Q: The target is a phage tail assembly protein from Enterobacteriaceae, possibly one domain of it: MESENTIILKKPITAHGEELKELTFREPTGKDIRKNGWPYTMSAGGNIILSGPVIAAYIQDLAGVNPAAVDSMHPTDVNTVGWKIAGFFLVD

The starting design is a 94-residue minibinder: NKKVKKILDLLKKAADKGIPKVTEKEAKEIKDALKEVEKDDSKELKQALEDNAEKFKETALRLIPGLPVDAMSPLEIVKMMVKVVLQNVIMRNQ

Co-folded model of the target and the binder:
């Protein structure tokens, strides 16, 4: 997944009465960070550890979906999206 | 291809050492090696990335357990490894 801020879901979800087979993410800003914080922490071993609750908040805000839609996502879709989101905050 | 082999070797060394032990000099070498890969638009380079896709996946999972490598292109995998290494060096130096 390299050319777009769009992630194809393994399992479609329903948001706002519409079936979604993919999610498209706007890029986050400083306002998003002030609201949600950082989507990851760094462990003592130097690993990036995704913060599940923060990731869920970013999915809502960046993809424009309601909380129930996020709650219904397949866990592996959340992981794939979570790494995409974390990538917005890492050095280029 | 020399560019792909170089960044693979550098990332393998990083994975062998562990992210916290990667030096600033090594991180700069990794960053520079990625820039050389990104500058090259040739079919040869793209093929070399694909030919080494499994090696990049293996290296990435050693460096970043849980990365969804099967949902990522070889270049995306390389970029994420570089991002994580560089981010660690930056945070370590605060």
């Amino acid at each position: 997944m390299e050319s777009e801020n769009t992630i194809i879901l393994k399992k479609p979800i329903t948001a706002h009465g519409e079936e979604l087979k993919e999610l498209t993410f706007r890029e986050p800003t400083g306002k998003d960070i002030r609201k949600n914080g950082w989507p990851y922490t760094m462990s003592a071993g130097g690993n990036i550890i995704l913060s599940g609750p923060v990731i869920a908040a970013y999915i809502q805000d960046l993809a424009g979906v309601n909380p129930a839609a996020v709650d219904s996502m397949h866990p592996t879709d959340v992981n794939t999206v979570g790494w995409k989101i974390a990538g917005f905050f890492l050095v280029d | 291809n020399k560019k792909v082999k170089k960044i693979l070797d550098l990332l393998k060394k990083a994975a062998d050492k562990g992210i916290p032990k990667v030096t600033e000099k090594e991180a700069k070498e990794i960053k520079d090696a990625l820039k050389e890969v990104e500058k090259d638009d040739s079919k040869e380079l793209k093929q070399a990335l694909e030919d080494n896709a499994e090696k990049f996946k293996e290296t990435a999972l050693r460096l970043i357990p849980g990365l969804p490598v099967d949902a990522m292109s070889p270049l995306e995998i390389v970029k994420m490894m570089v991002k994580v290494v560089l981010q660690n060096v930056i945070m370590r130096n605060q």

Where do they meet?

A: A binder loop carrying Ile64, Leu67 and Pro68 gathers around target Trp83. The binder's fourth helix lies against target Met42, Ile48, Leu90 and Val91, with a salt bridge from binder Lys83 to target Asp92. Binder Pro20, in another loop, rests on target Gly45 and Gly46. All structures and binding effects here are computed, and only experiments could confirm them.

Q: Each trial changes the template, meaning the best binder so far. What do Pro20Trp and Pro68Ser do to the starting design?

A: Predicted binding is weaker. Pro20 touches the two target glycines and Pro68 sits on target Thr80 and Trp83, but the variant cannot be placed reliably. Losing two rigid prolines may loosen the loops, though neither change is tested alone.

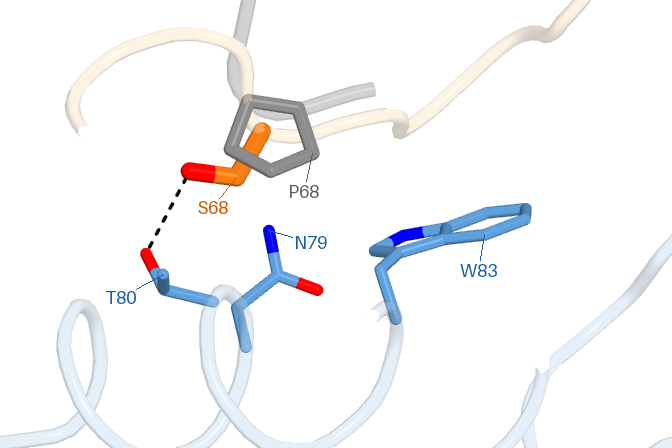
Pro68Ser near target Asn79, Thr80 and Trp83, with the old side chain gray, the new one orange and target residues blue. Dashes in these pictures mark polar contacts in a single prediction; the description keeps to bonds found in a majority of the models.

Q: What about Gln87Met, in the fourth helix?

A: Computed binding goes down. Glutamine touches target Leu90 and hydrogen bonds to the backbone of target Val91. Methionine contacts both, plus target Met42, but gives up the bond, and the added packing apparently falls short of replacing it.

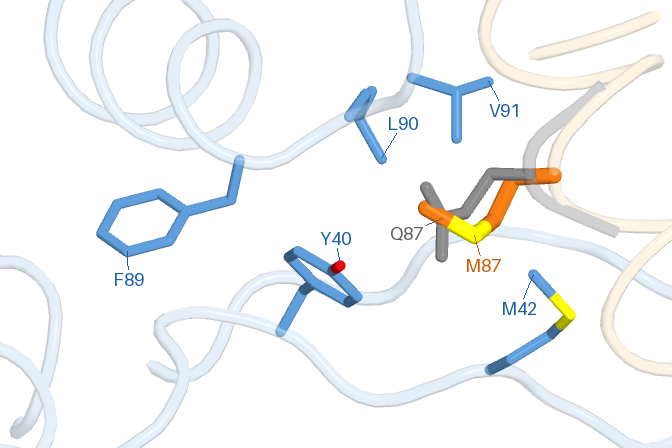
Gln87Met beside target Tyr40, Met42, Leu90 and Val91.

Q: And Pro20Asn with Gln87Tyr?

A: The pair is predicted to bind more tightly and becomes the template. Tyr87 also lacks glutamine's hydrogen bond, but spreads across target Tyr40, Met42, Ile48, Leu90 and Val91. Asn20 keeps only target Gly45. Elsewhere, binder Ile19 reaches target Gly46, binder Pro65 meets target Asn47, and the backbone of binder Gly66 bonds to target Trp83. A broad ring plausibly suits the hydrophobic patch, although the credit belongs to both changes together.

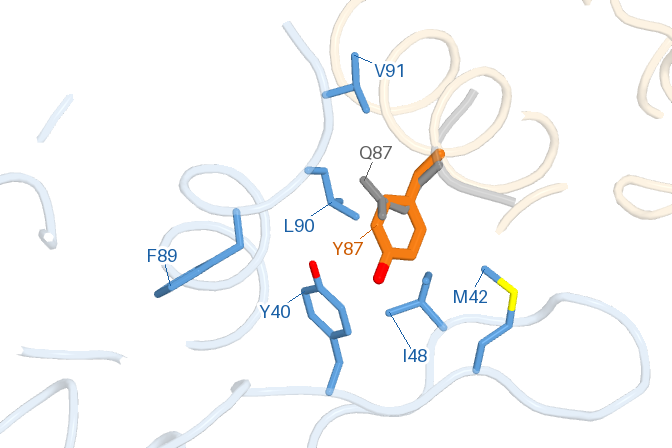
Gln87Tyr among target Tyr40, Met42, Ile48, Leu90 and Val91.

Q: How do Leu67Glu and Asn88Trp fare?

A: They come out far behind in the prediction. In the template, Leu67 lies on target Trp83, while Asn88 touches target Met42 and Gly46 and hydrogen bonds to that glycine's backbone. No dependable complex emerges for the variant. A charge beside the target's ring, or bulk in place of a small polar anchor, could be responsible.

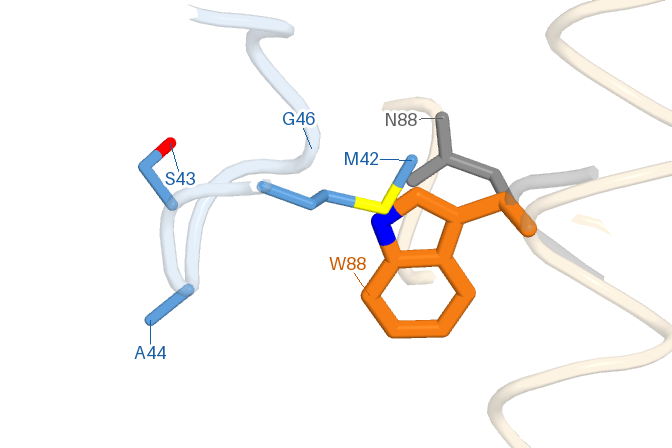
Asn88Trp near target Met42, Ser43, Ala44 and Gly46.

Q: What does Asn88Asp do alone?

A: Predicted binding is much weaker. Aspartate only grazes target Met42 and Gly46, and the backbone bond disappears. Binder Pro65 also leaves target Asn47, though binder Tyr87 gains a hydrogen bond to target Tyr40. Aspartate has nearly asparagine's shape, so the likely problem is trading a neutral hydrogen bond donor for a charged group that cannot donate.

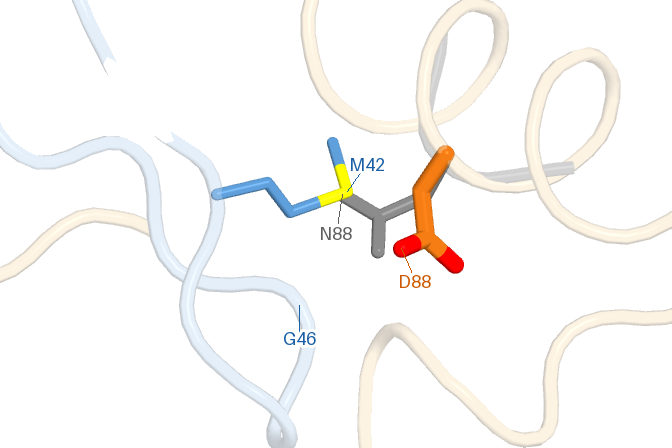
Asn88Asp beside target Met42 and Gly46.

Q: What happens with Gly66Val and Pro68Phe?

A: Computed binding goes down sharply. The template's Gly66 backbone bonds to target Asn79 and Trp83, with Pro68 against target Thr80 and Trp83. The variant's placement is uncertain. Glycine and proline favor distinctive backbone shapes, so replacing both may distort this loop.

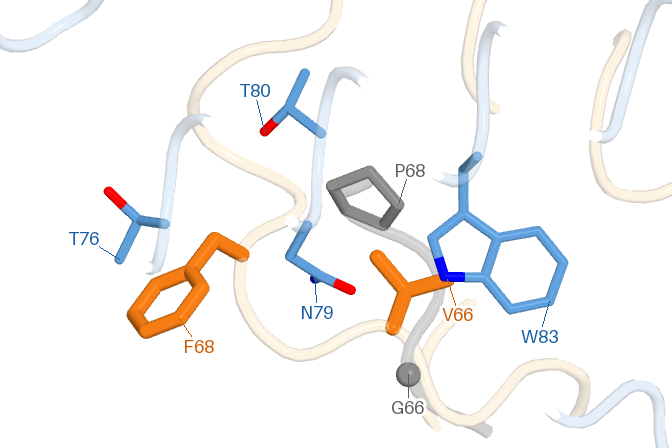
Gly66Val and Pro68Phe near target Asn79, Thr80 and Trp83.

Q: And Asn20Tyr with Asn88Met?

A: This design is predicted to bind far more weakly. Asn20 touches target Gly45 and Asn88 bonds to target Gly46, but the model cannot say where their replacements sit. Methionine's side chain cannot donate that bond, which would fit the aspartate result, though the tyrosine may also cost something.

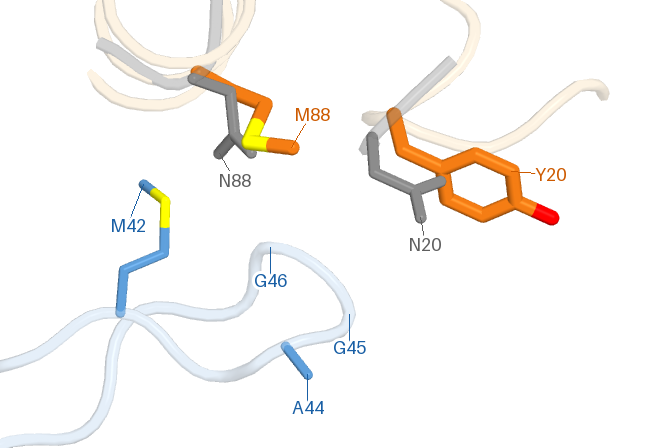
Asn20Tyr and Asn88Met with target Met42, Ala44, Gly45 and Gly46.

Q: What about Tyr87Glu and Asn88Leu?

A: Predicted binding is far weaker. Glu87 retains target Leu90 and Val91 but loses target Tyr40, Met42 and Ile48. Leu88 still touches target Met42 and Gly46, without the hydrogen bond. Binder Ile19, Asn20 and Pro65 lose their contacts too. Reduced hydrophobic cover and the missing bond probably both matter.

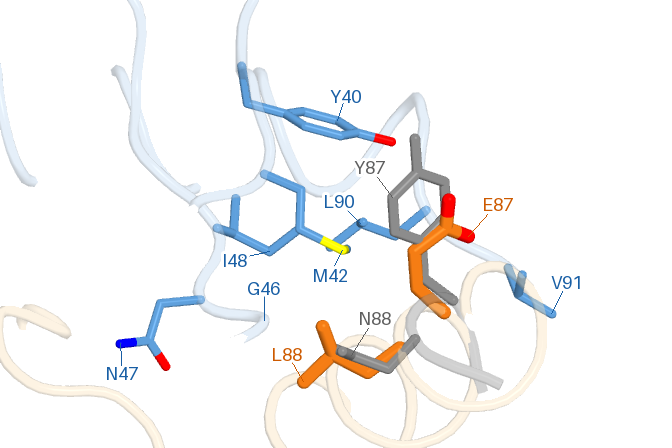
Tyr87Glu and Asn88Leu among target Tyr40, Met42, Gly46, Ile48, Leu90 and Val91.

Q: How about Val84Lys with Tyr87Gln?

A: The pair comes out a long way behind in the prediction. Val84 normally rests on target Ile48, which Tyr87 also covers, and the variant has no trustworthy bound arrangement. Adding a charge at this nonpolar spot while removing the ring plausibly undermines the patch.

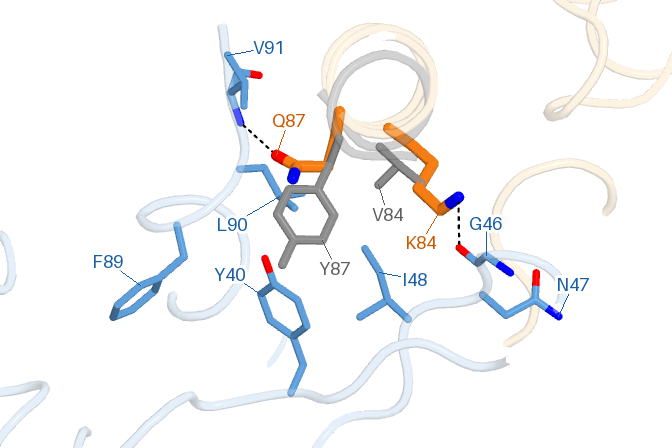
Val84Lys and Tyr87Gln near target Tyr40, Ile48, Leu90 and Val91.

Q: What do Gly66Thr and Lys83Leu give?

A: Computed binding goes down steeply. The template's Lys83 bonds to the backbone of target Gly87, lies along target Leu90 and Val91, and pairs with target Asp92. Leucine can make neither polar link, and threonine may disturb Gly66's backbone bonds. Both explanations are tentative, since the new contacts are unresolved.

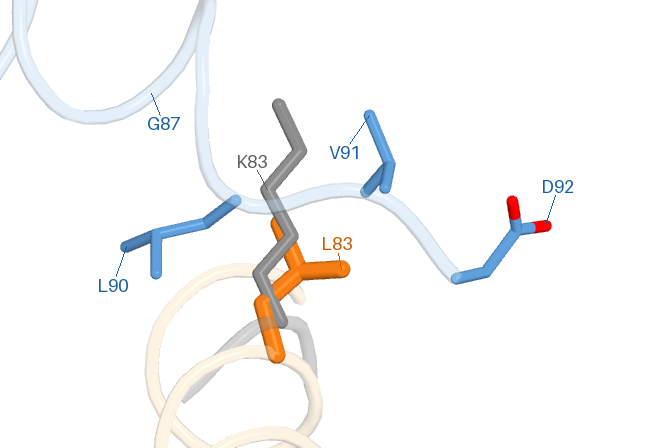
Lys83Leu beside target Gly87, Leu90, Val91 and Asp92.

Q: And Ile19Val with Asn20Asp?

A: Predicted binding is stronger, and both changes enter the template. Position 19 still touches target Gly46, and position 20 target Gly45. Binder Lys83 loses target Val91 and binder Asn88 loses target Met42, so the contacts do not explain the gain.

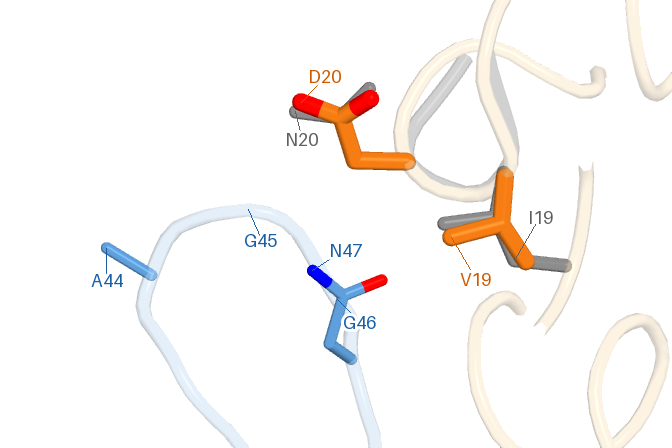
Ile19Val and Asn20Asp near target Ala44, Gly45, Gly46 and Asn47.

Q: What if Asp20Asn reverses one of those?

A: Computed binding is about the same, so Asp20 stays. Either residue touches target Gly45. The charge seems unimportant, which points to Ile19Val as the likelier source of the preceding gain.

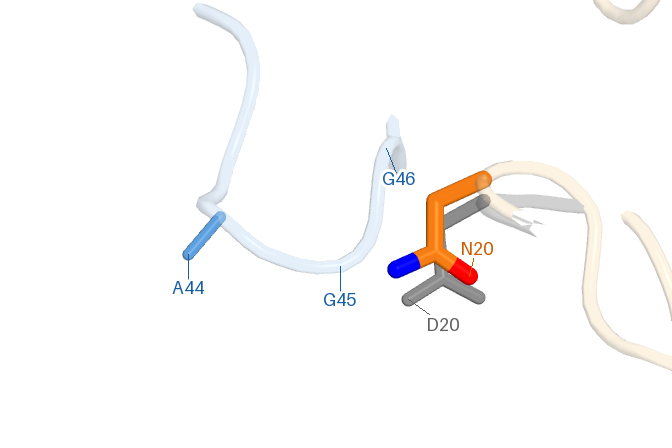
Asp20Asn beside target Ala44, Gly45 and Gly46.

Q: What does Ile90Ala do in the fourth helix?

A: It comes out ahead in the prediction and is carried forward. Isoleucine leans on target Val91, whereas alanine meets target Asp92. Binder Tyr87 gains a hydrogen bond to target Tyr40, while binder Met80 leaves target Trp83 and binder Lys83 leaves target Leu90. The smaller side chain may let the helix settle differently.

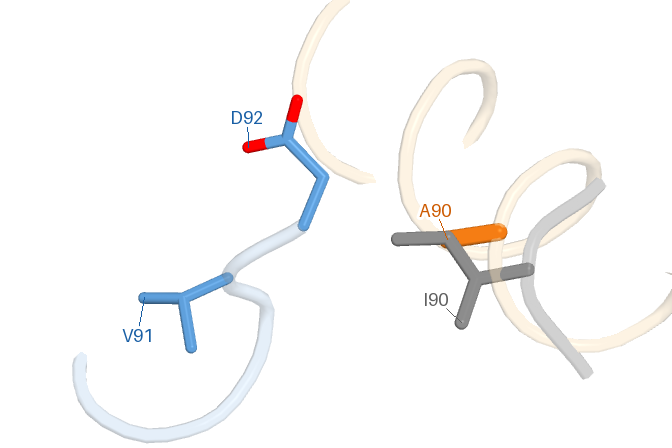
Ile90Ala with target Val91 and Asp92.

Q: How do Leu63Phe and Met91Phe compare with that template?

A: They are predicted to bind much more weakly. Position 63, in the third helix, only brushes target Asn47 either way. Phe91 makes fuller contact with target Met42 than methionine does, but binder Ala90 loses target Asp92. The rings might shift the helices, though these modest differences hardly explain so large a drop.

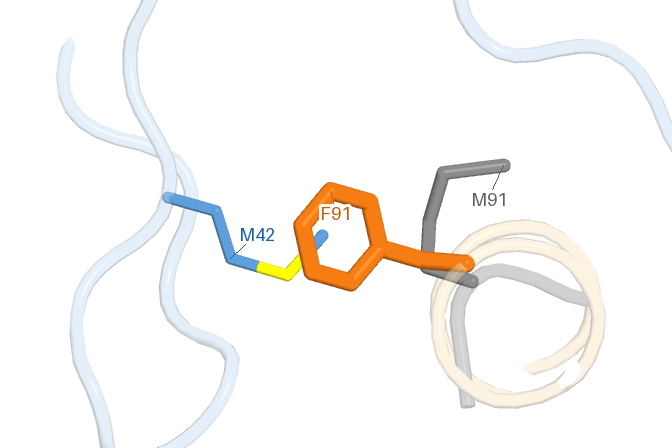
Met91Phe next to target Met42.

Q: And Asp20Tyr with Lys83Arg?

A: Computed binding goes down a great deal. Tyr20 keeps the contact with target Gly45. Arg83 loses lysine's bond to the backbone of target Gly87 and only skims that residue and target Leu90. Positive charge alone may be insufficient there, but the tyrosine could share the blame.

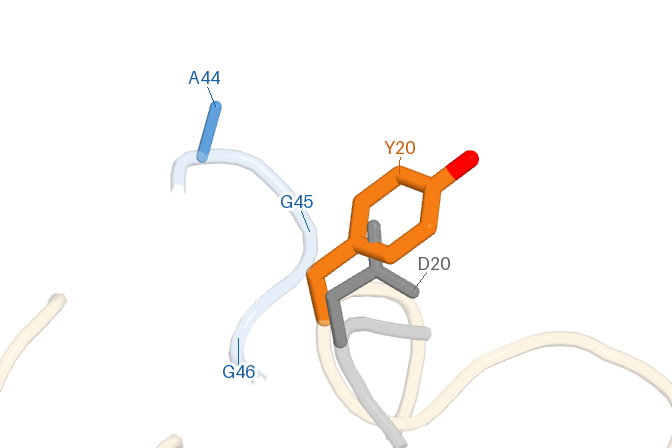
Asp20Tyr near target Ala44, Gly45 and Gly46.

Q: What about Lys83Val and Asn88Val?

A: Predicted binding is much weaker. The original side chains bond to the backbones of target Gly87 and Gly46, respectively. The variant cannot be positioned with confidence, but valine's side chain can form neither bond, a plausible reason for the loss.

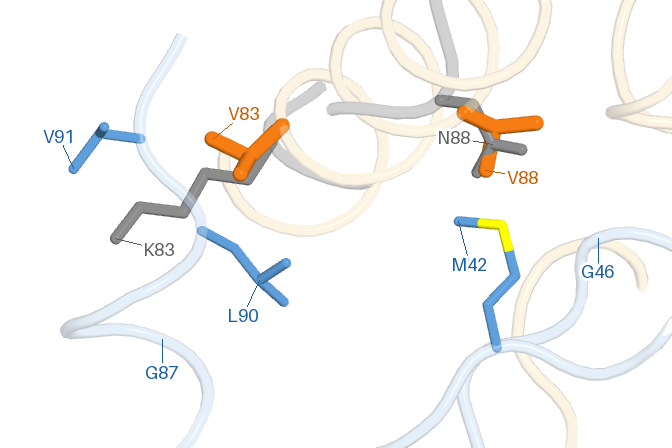
Lys83Val and Asn88Val with target Met42, Gly46, Gly87, Leu90 and Val91.

Q: What does Asp20Asn do now that Ala90 is present?

A: It comes out roughly level in the prediction, and the template keeps Asp20. Both residues again rest on target Gly45, suggesting no preference between acid and amide.

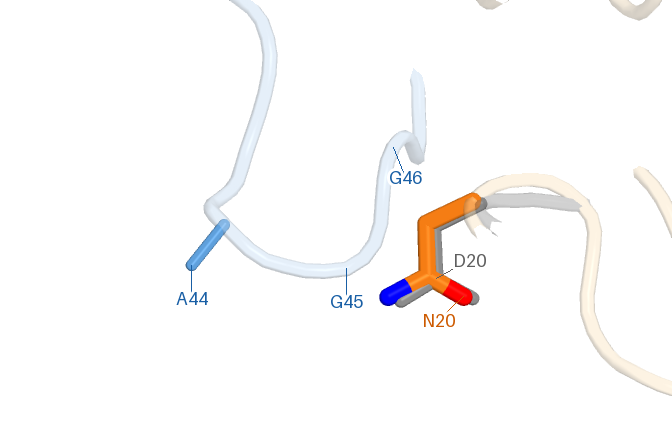
Asp20Asn alongside target Ala44, Gly45 and Gly46.

Q: And Glu58Ala, in the third helix?

A: Computed binding is essentially unchanged, so Glu58 remains. Neither side chain makes lasting contact with the target, which probably explains the indifference.

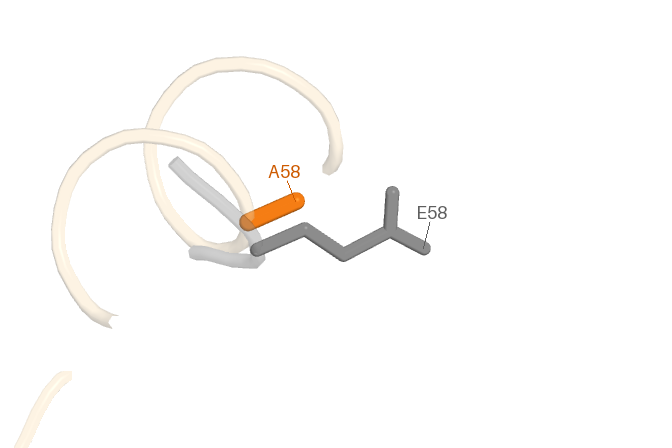
Glu58Ala, with no target residue close enough to be drawn.

Q: Which design is best overall?

A: The one carrying Ile19Val, Pro20Asp, Gln87Tyr and Ile90Ala. It is predicted to bind far more tightly than the start, with a confidently modelled interface. Its sequence is: NKKVKKILDLLKKAADKGVDKVTEKEAKEIKDALKEVEKDDSKELKQALEDNAEKFKETALRLIPGLPVDAMSPLEIVKMMVKVVLYNVAMRNQ

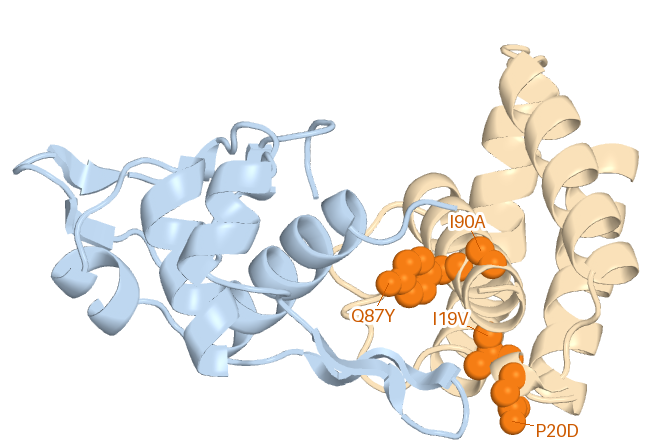
The final complex, with the target pale blue, the binder pale orange and side chains that differ from the start as orange spheres.

Q: What does this target want from a binder?

A: The predictions favor a helix that combines hydrophobic cover with hydrogen bonds to the target's backbone. Binder Tyr87 spans target Tyr40, Met42, Ile48 and Leu90, beside a nonpolar Val84 on the same helix. Binder Asn88 bonds to target Gly46, and even aspartate is a poor substitute. Binder Lys83 bonds to target Gly87, though its importance rests on paired changes. At binder position 90, alanine is favored over isoleucine.

In the binder's loops, the predictions favor keeping Ile64 through Pro68, with their glycine, prolines and nonpolar side chains, around target Trp83. Valine appears to suit binder position 19, and either aspartate or asparagine suits position 20. They disfavor removing the backbone bonds and, on the evidence of paired changes, putting charges at binder positions 67, 84 or 87, or large rings at 20, 63, 68, 88 or 91.